# Reading a minibinder's interface with a HEAT repeat protein

A tryptophan stands out among the many charged side chains at this site on a HEAT repeat domain-containing protein from Cytophagales. The binder is a helical miniprotein of 66 residues. Nothing here is measured in a lab: every structure and outcome is a computed prediction.

Target sequence: MKQIQTLLFFFLFMIDFASTPVSAQSTSDALRNQCLQELRTVLKTEQEWIKVHAAEYLLWIGEPAGVQEVYLEELRQFEKKSPYRIGIWRVLAQASTTPAEKKKWTDQIAAAFADPNGTDRIHAAETLAKLGISPTTVDPEATRKALAGDNRALSLYTLWGATLSDAKSAPANRQKFLDLALARSEETAPRKLGAFIIRRLGGLTTAEWNRLAEAALSEPVSSGLQLNLVHAALVTASPKARQSEPYRLLRIKMLAAKASPALGDQLELATALSEKGIAADLPVLVPMLKHENADVRAGAAYAILKITAKKE

Starting binder: MRFFFDSDEERRFEREVERLLRRFSPGEQRRIRREIFDELNEYSSMDRHVVDALYMSLLDKIRRRR

Structure prediction before any mutation:
């Protein structure tokens, strides 16, 4: 059964490249080397959060060489620069080879989250959640205060992180984030935040996914967040949902972003394809390696590397 | 680059700021705009979804301001 599906996949892949005599495998190797070189160049030449993204992409694809050294130098120069210090600690935590080393850096992020006077609490809360670290387990009192407080963005990121250690509340918390993302009466920024958190949490029921998919397909382009909802729906789709007509339409919507002049749409496309892209998407990503913006180039390089990763 | 997002998103944020500022005097409006600009200038580049959270936080601060 899997062997038949594998043969059909290879057959379709070879048909897709029938107009080019070059072997798909040898072209893929050269393309992968180009993408790795692009990530190394972005790491070397860019600054702050674009540099962080390139460092993280290298770590995530298993190419950590030199990343820790670069970020120890960033730490020496910028250890007190908020909010960039959160990104520095985030890279160093992920580059760490021992639990004690990792804990050193995640403790710094936790302290920034807990500081009621800190200017980078929102970054810290988001970073803890992205690293899979529940703020509840790190500092229960700071978490309670953040959840009860009047900083709505901090409360939402803290709730996302707290959900990671609270399976009992997770269904209700996901519903809260989904309701936020889909609330047409709500401002764009909170809705985008809701869509992002839903994308990261996943675990949607069939009914919840159907709500998200329908809302994403019907979201007015003029709202500026249609692709955020589309991205969330693509990532959270179950294997069964990936075979559905709504999923096919969502992919069409996302891929149309290749023609968008908006930087944010280009970045959303690269990120979505790094998570759910397929070999047929490579012609969309390859031109993005020439984009004027380094974050788009790095994101596209990472997406290509994810799609072309060897499968046995 | 100074921004992680497109000009449409920045324009939406600016429009909402201007809407919220209408209840303040012209002098206070200038002071609030400078405070927002200074806070945003701490970011030479950033993760796009953190920018949305920062916009949300900045708008909430304006709403609560006396």
């Amino acid at each position: 059964m899997k062997q038949i599906q594998t043969l059909l996949f290879f057959f379709l892949f070879m048909i897709d490249f029938a107009s080019t005599p070059v072997s798909a495998q040898s072209t893929s190797d050269a393309l992968r080397n180009q993408c790795l070189q692009e990530l190394r160049t972005v790491l070397k030449t860019e600054q702050e959060w674009i540099k962080v993204h390139a460092a993280e992409y290298l770590l995530w694809i298993g190419e950590p060489a030199g990343v820790q050294e670069v970020y120890l130098e960033e730490l020496r120069q910028f250890e007190k620069k908020s909010p960039y210090r959160i990104g520095i600690w985030r890279v160093l935590a992920q580059a760490s080879t021992t639990p004690a080393e990792k804990k050193k850096w995640t403790d710094q992020i936790a302290a920034a989250f807990a500081d009621p006077n800190g200017t980078d609490r929102i970054h810290a809360a988001e970073t803890l959640a992205k690293l899979g670290i529940s703020p509840t387990t790190v500092d229960p009192e700071a978490t309670r205060k953040a959840l009860a407080g009047d900083n709505r963005a901090l409360s939402l990121y803290t709730l996302w992180g707290a959900t990671l250690s609270d399976a009992k509340s997770a269904p209700a918390n996901r519903q809260k984030f989904l309701d936020l993302a889909l609330a047409r009466s709500e401002e764009t920024a909170p809705r985008k935040l809701g869509a992002f958190i839903i994308r990261r949490l996943g675990g949607l029921t069939t009914a919840e996914w159907n709500r998200l998919a329908e809302a994403a397909l019907s979201e007015p382009v003029s709202s500026g967040l249609q692709l955020n909802l589309v991205h969330a729906a693509l990532v959270t789709a179950s294997p069964k949902a990936r075979q559905s007509e709504p999923y096919r339409l969502l992919r069409i919507k996302m891929l149309a972003a290749k023609a968008s002049p908006a930087l944010g749409d280009q970045l959303e496309l690269a990120t979505a394809l790094s998570e759910k892209g397929i070999a047929a998407d490579l012609p969309v990503l390859v031109p993005m390696l020439k984009h004027e913006n380094a974050d788009v180039r790095a994101g596209a390089a990472y997406a290509i590397l994810k799609i072309t990763a060897k499968k046995e | 680059m100074r921004f992680f997002f497109d000009s449409d998103e920045e324009r939406r944020f600016e429009r909402e700021v201007e809407r919220l500022l209408r209840r303040f005097s012209p002098g206070e409006q200038r002071r609030i705009r400078r405070e927002i600009f200074d806070e945003l200038n701490e970011y030479s580049s950033m993760d796009r979804h953190v920018v949305d959270a920062l916009y949300m936080s900045l708008l909430d601060k304006i709403r609560r301001r006396r």

Target residues are always labelled as such; all others belong to the binder.

## Helix 1 and the approach to helix 3

E16 lies against the like-charged target E187, and M46 grazes target W49 and H123. Is the E16D, M46I mutant predicted to bind less or more avidly than the starting design?

More avidly, and both mutations carry forward. D16 only brushes target E187 and T188, I46 stays peripheral, and D52 and D60 gain salt bridges to target K192 and R152, respectively. The shorter acid may fit better beside the target's glutamate, though neither mutation is tested alone.

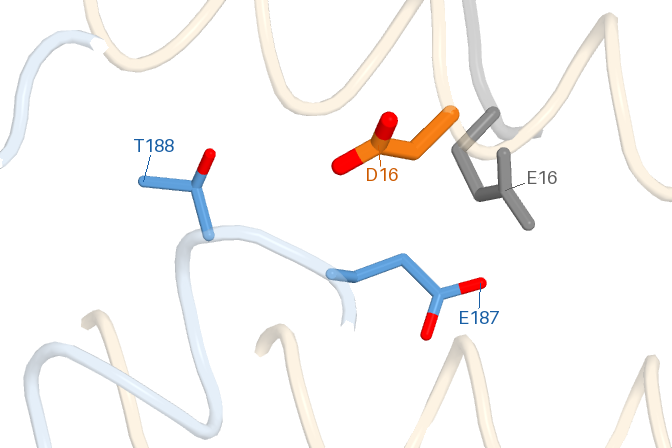
E16D near target E187 and T188, with the old side chain gray, the new one orange and target residues blue. The close-ups each come from a single predicted structure, whose polar contacts are dashed; some don't hold up in repeat predictions, and the text doesn't count them.

L20 grazes target E187, while R48 rests on target L267 and pairs with target D295. Is the L20F, R48E mutant predicted to be the better binder?

No, it ranks far worse, with no reliable placement on the target. Reversing the charge at position 48 may turn attraction into repulsion, but F20 could also contribute.

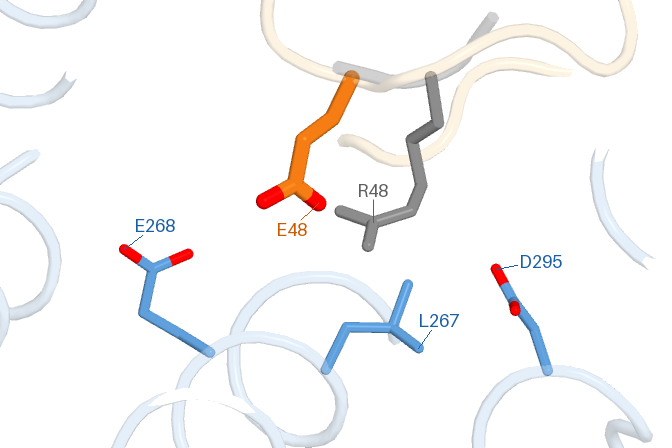
R48E with target L267, E268 and D295.

## The face of helix 3

R48F, H49A, D52F and L59A alter that same arginine and residues touching target H53 (H49), A189 and K192 (D52) and, faintly, E187 (L59). Are they tolerated without loss of predicted affinity?

No, the loss is large, and no convincing complex emerges. Removing the salt bridges of R48 and D52 is a plausible cause.

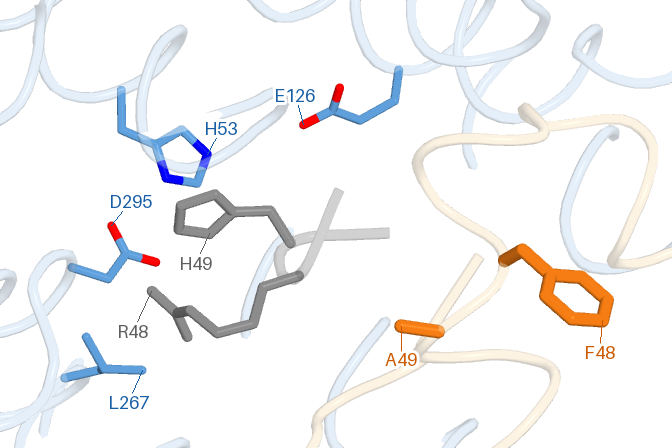
H49A and R48F laid onto the earlier design's pose, with target H53, E126, L267 and D295.

V50 sits against target H123 and E126, M56 covers target R152, A153, L156 and P190, and R64 hydrogen-bonds to target D150's backbone. L54 has no steady partner. Do V50A, L54F, M56W and R64H improve predicted affinity?

No, it is far poorer. W56 adds target L193, but A50 loses target E126 and H64 loses the hydrogen bond. The tryptophan may also be too bulky here.

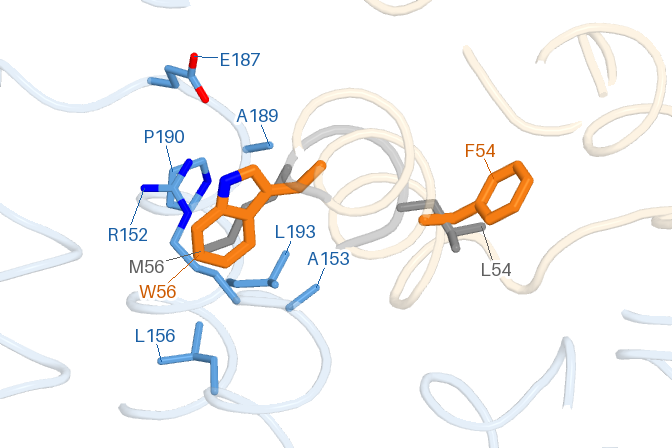
M56W and L54F with target R152, A153, L156, P190 and L193.

R12 contacts target S223's backbone and G224, M56 covers the patch just described, and S57 skims target I122, N151 and A153. Is predicted binding better, worse or the same with R12E, M56V and S57N?

Better, making this the best design so far. E12 forms a salt bridge with target K192, and V56 fits against target R152, A153, A189 and P190. N57 hydrogen-bonds to target N151 and the backbone of target R152 and A153. A compact valine may leave room for the neighboring amide to reach these partners.

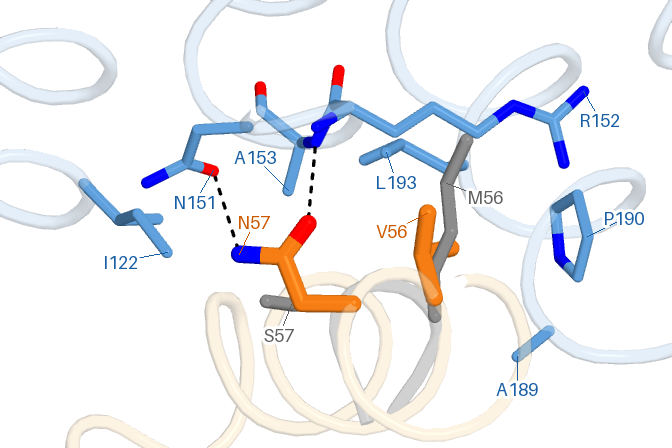
M56V and S57N with target N151, R152, A153, A189 and P190.

## The loop before helix 3 and the flanking contacts

D16 now touches target E187 and hydrogen-bonds to target T188's backbone, while R48 leans on target L267. Are D16Q and R48T a help, a hindrance or neither for predicted binding?

A major hindrance, leaving the binder's position uncertain. Glutamine may be too long for the backbone bond, and threonine too short to cover the leucine.

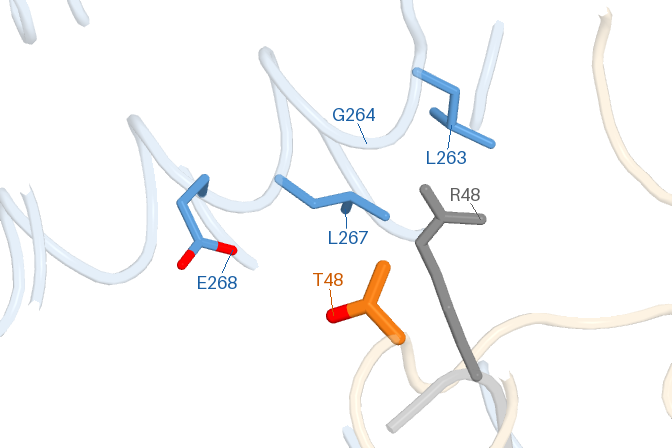
R48T with target L263, G264, L267 and E268.

Y43 has no steady partner, S45 hydrogen-bonds to target E48 and W49, and V50 nestles against target I122, H123 and E126. Should we expect the Y43N, S45G, V50F mutant to bind less or more avidly?

Less avidly, by prediction. G45 only grazes target E48, F50 loses target E126, and D47 loses its backbone bond to target H123. The aromatic ring may nudge the loop out of position.

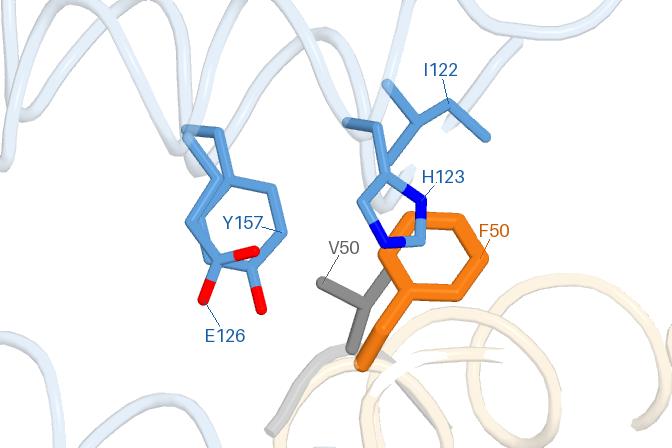
V50F with target I122, H123, E126 and Y157.

D47 touches target W49, hydrogen-bonds to target H53 and H123, and forms a salt bridge with target R90. I46, R48 and R63 meet target H123, L267 and E187, respectively. Is the I46Y, D47N, R48Q, R63I mutant predicted to bind better?

No, far worse. N47 keeps only target W49, Q48 disengages, and Y46 and I63 make glancing contact. Neutral side chains cannot replace the salt bridges of D47 and R63, which probably contributes.

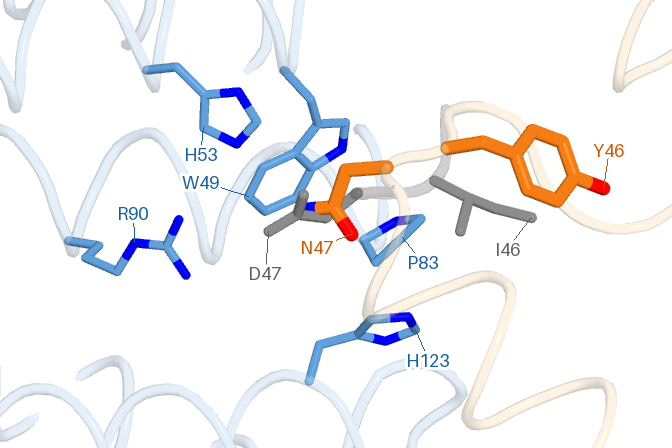
D47N and I46Y with target W49, H53, P83, R90 and H123.

H49 skims target H53, E126, K130 and Y157, V50 occupies its niche by target H123, and K61 has no steady contact. Are H49D, V50L and K61G tolerated without loss of predicted affinity?

No, it falls. D49 pairs with target K130 but sits near the like-charged target E126. L50 adds target Y157, yet D47 again loses its backbone bond. Repulsion, crowding or glycine's weakening of the helix could outweigh the gains.

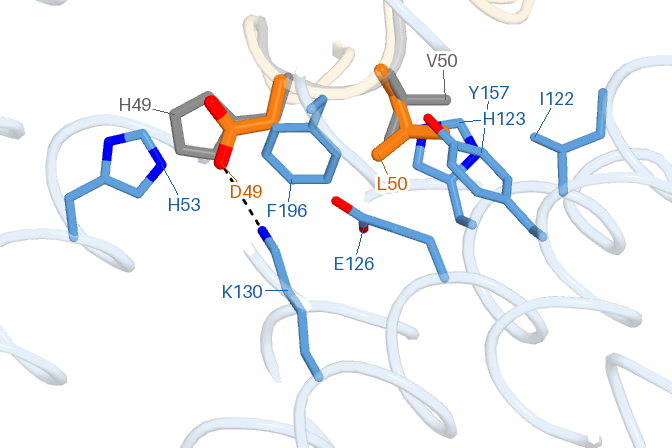
V50L and H49D with target I122, H123, E126, K130 and Y157.

D47M, R48S and V50T replace the residues meeting target R90, L267 and I122, respectively. Do they give better predicted affinity than the best design so far?

No, much poorer. T50 hydrogen-bonds to target H123, but M47 and S48 find no steady partners, and S45 loses its hydrogen bonds. Methionine seems ill suited to the aspartate's polar pocket.

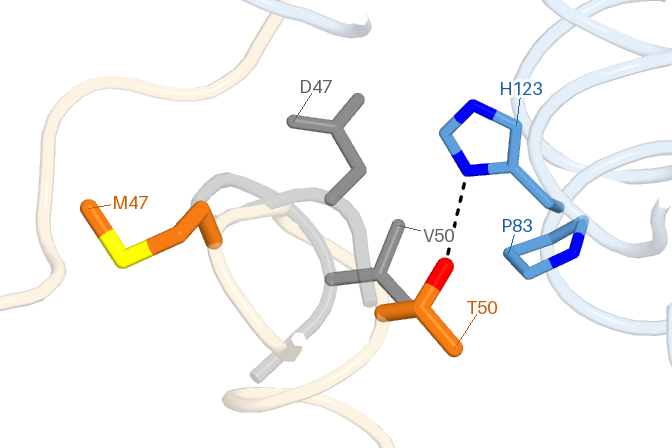
D47M and V50T with target P83 and H123, the old binder laid onto the new pose.

D16 holds target T188's backbone, and R64 forms a salt bridge with target D150. Is the D16A, R64H mutant predicted to bind better, worse or the same?

Worse. A16 still touches target E187 but lacks the hydrogen bond, H64 disengages, and R63 loses its salt bridge. Lost polar contacts at either site could explain this.

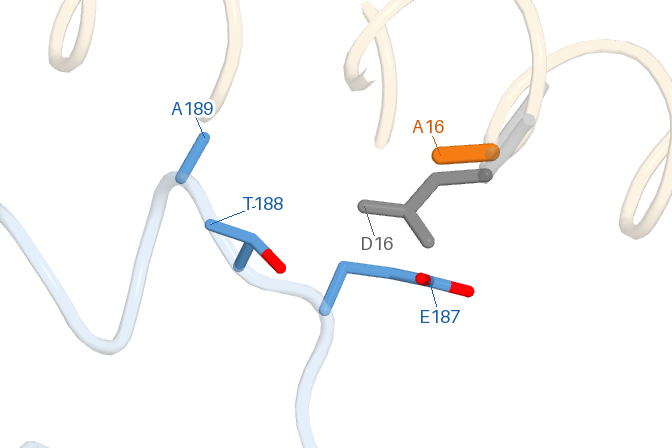
D16A with target E187, T188 and A189.

Y43 is unengaged, D47 bonds to target H53 and R90, and H49 lies near target K130. What is the verdict on Y43S, D47W and H49K for predicted binding: help, hindrance or neither?

A severe hindrance, with no trustworthy bound arrangement. Tryptophan probably cannot stand in for the small acid, and K49 may repel target K130.

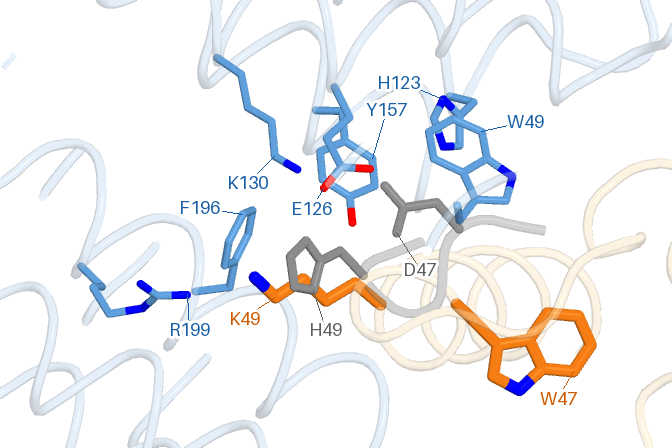
D47W and H49K with target W49, H123, E126 and K130.

L20 brushes target E187, D60 rests on target R152, and D47 and R63 pair with target R90 and E187, respectively. Is the L20K, D47N, D60E, R63L mutant modelled as binding less or more avidly?

Far less avidly, and it cannot be placed with confidence. D47N and R63L remove salt-bridging charges, a likely but unproven cause.

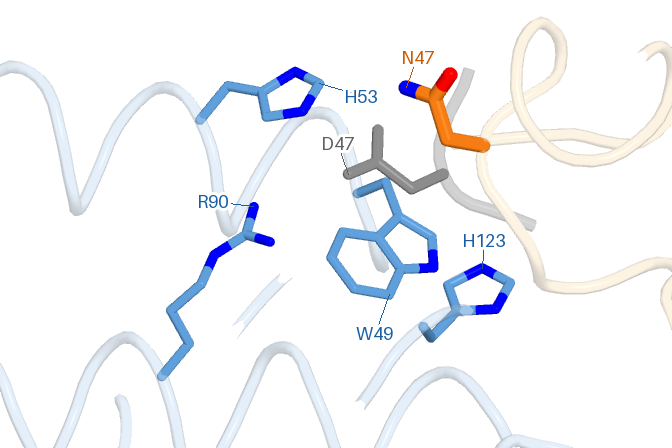
D47N laid onto the earlier design's pose, with target W49, H53, R90 and H123.

## Across helices 1 and 3

D16 bonds to target T188, E42 has no steady partner, and V56 meets target R152, A153, A189 and P190. Is the D16E, E42R, V56L mutant predicted to be the better binder?

No, it is far worse. E16 presses its charge near target E187, R42 merely grazes target S82 and T119, L56 loses target A189, and E12 loses its salt bridge. Slightly longer side chains at 16 and 56 may spoil a close fit.

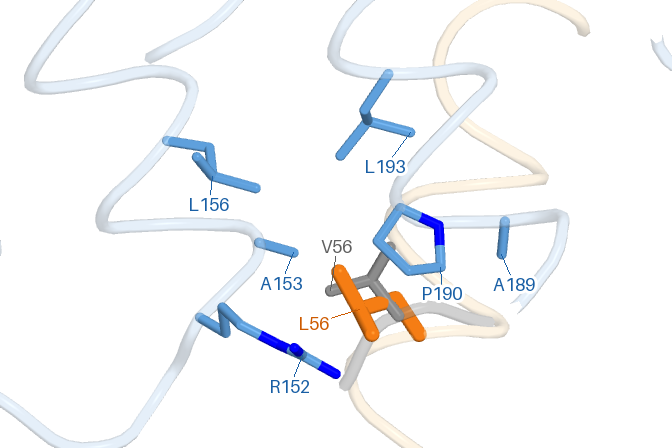
V56L with target R152, A153, A189 and P190.

E9 skims target K192 and G264, E14 is unengaged, S45 bonds to target E48 and W49, and H49 lies loosely by target H53 and K130. Are E9Q, E14R, S45G and H49Q tolerated?

Yes, predicted affinity even improves, and all are kept. Q49 rests on target H53 and hydrogen-bonds to target K130, G45 retains the backbone bond to target W49, and D6 gains one to target G264. Q9 and R14 make little or no contact. Glycine's acceptance here suggests that S45G was not the main problem when combined with Y43N and V50F.

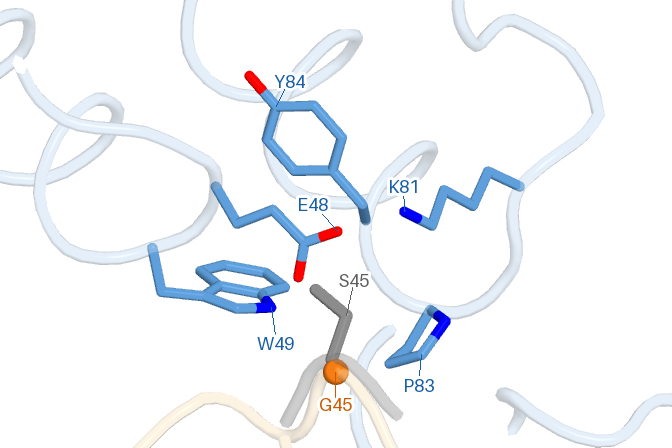
S45G with target E48, W49 and P83.

E12 pairs with target K192, and Q49 bonds to target K130. Do the reversions E12R and Q49H give better predicted affinity?

No, about equal, so neither is kept. R12 bonds to target S222's backbone, H49 keeps target H53, and R48 gains a salt bridge to target D295. New contacts may offset the lost ones, so neither E12 nor Q49 appears indispensable.

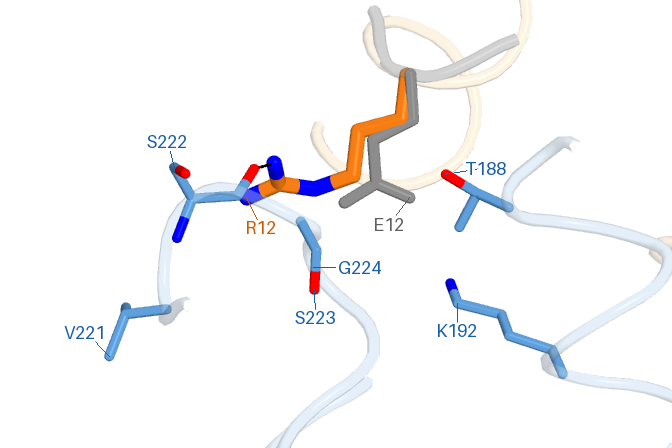
E12R with target K192, S222, S223 and G224.

D16 bonds to target T188, R48 covers target L267, Q49 bonds to target K130, and V50 meets target I122, H123 and E126. Are D16F, R48H, Q49A and V50I predicted to help binding, hinder it or neither?

They hinder it greatly, and the binder shifts. H48 keeps target L267, but F16 disengages, A49 makes only faint contact, and I50 loses target E126. Losing polar anchors may let the helices slide.

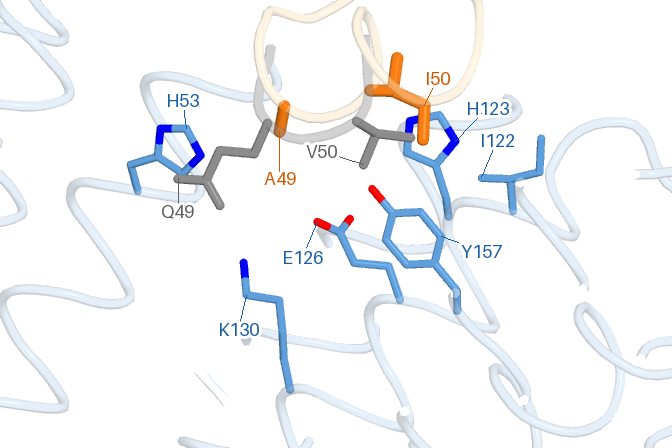
V50I and Q49A with target H53, I122, H123, E126 and K130.

## The whole interface

The best design overall ranks far above the start in predicted binding. It carries E9Q, R12E, E14R, E16D, S45G, M46I, H49Q, M56V and S57N.

Final binder: MRFFFDSDQEREFRRDVERLLRRFSPGEQRRIRREIFDELNEYSGIDRQVVDALYVNLLDKIRRRR

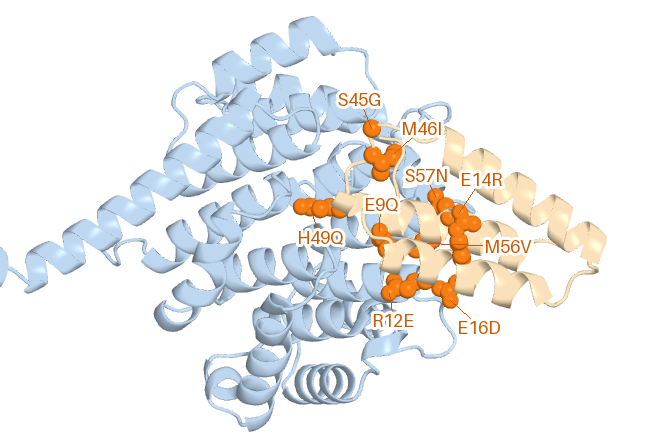
The final complex, with the target pale blue, the binder pale orange and side chains that differ from the start as orange spheres.

Because mutations always come in groups, preferences at single positions are inferences. The predictions favor aspartate at 47, facing target H53 and R90, and aspartate at 16, bonding to target T188. They favor compact valines at 50 and 56, asparagine at 57 beside target N151, and arginines at 48, 63 and 64 against target L267, E187 and D150, respectively.

There is some latitude for glutamate or arginine at 12, and glutamine or histidine at 49. The predictions disfavor mutants that replace D47 or R48, lengthen or neutralize D16, put aspartate or lysine at 49, or enlarge either valine.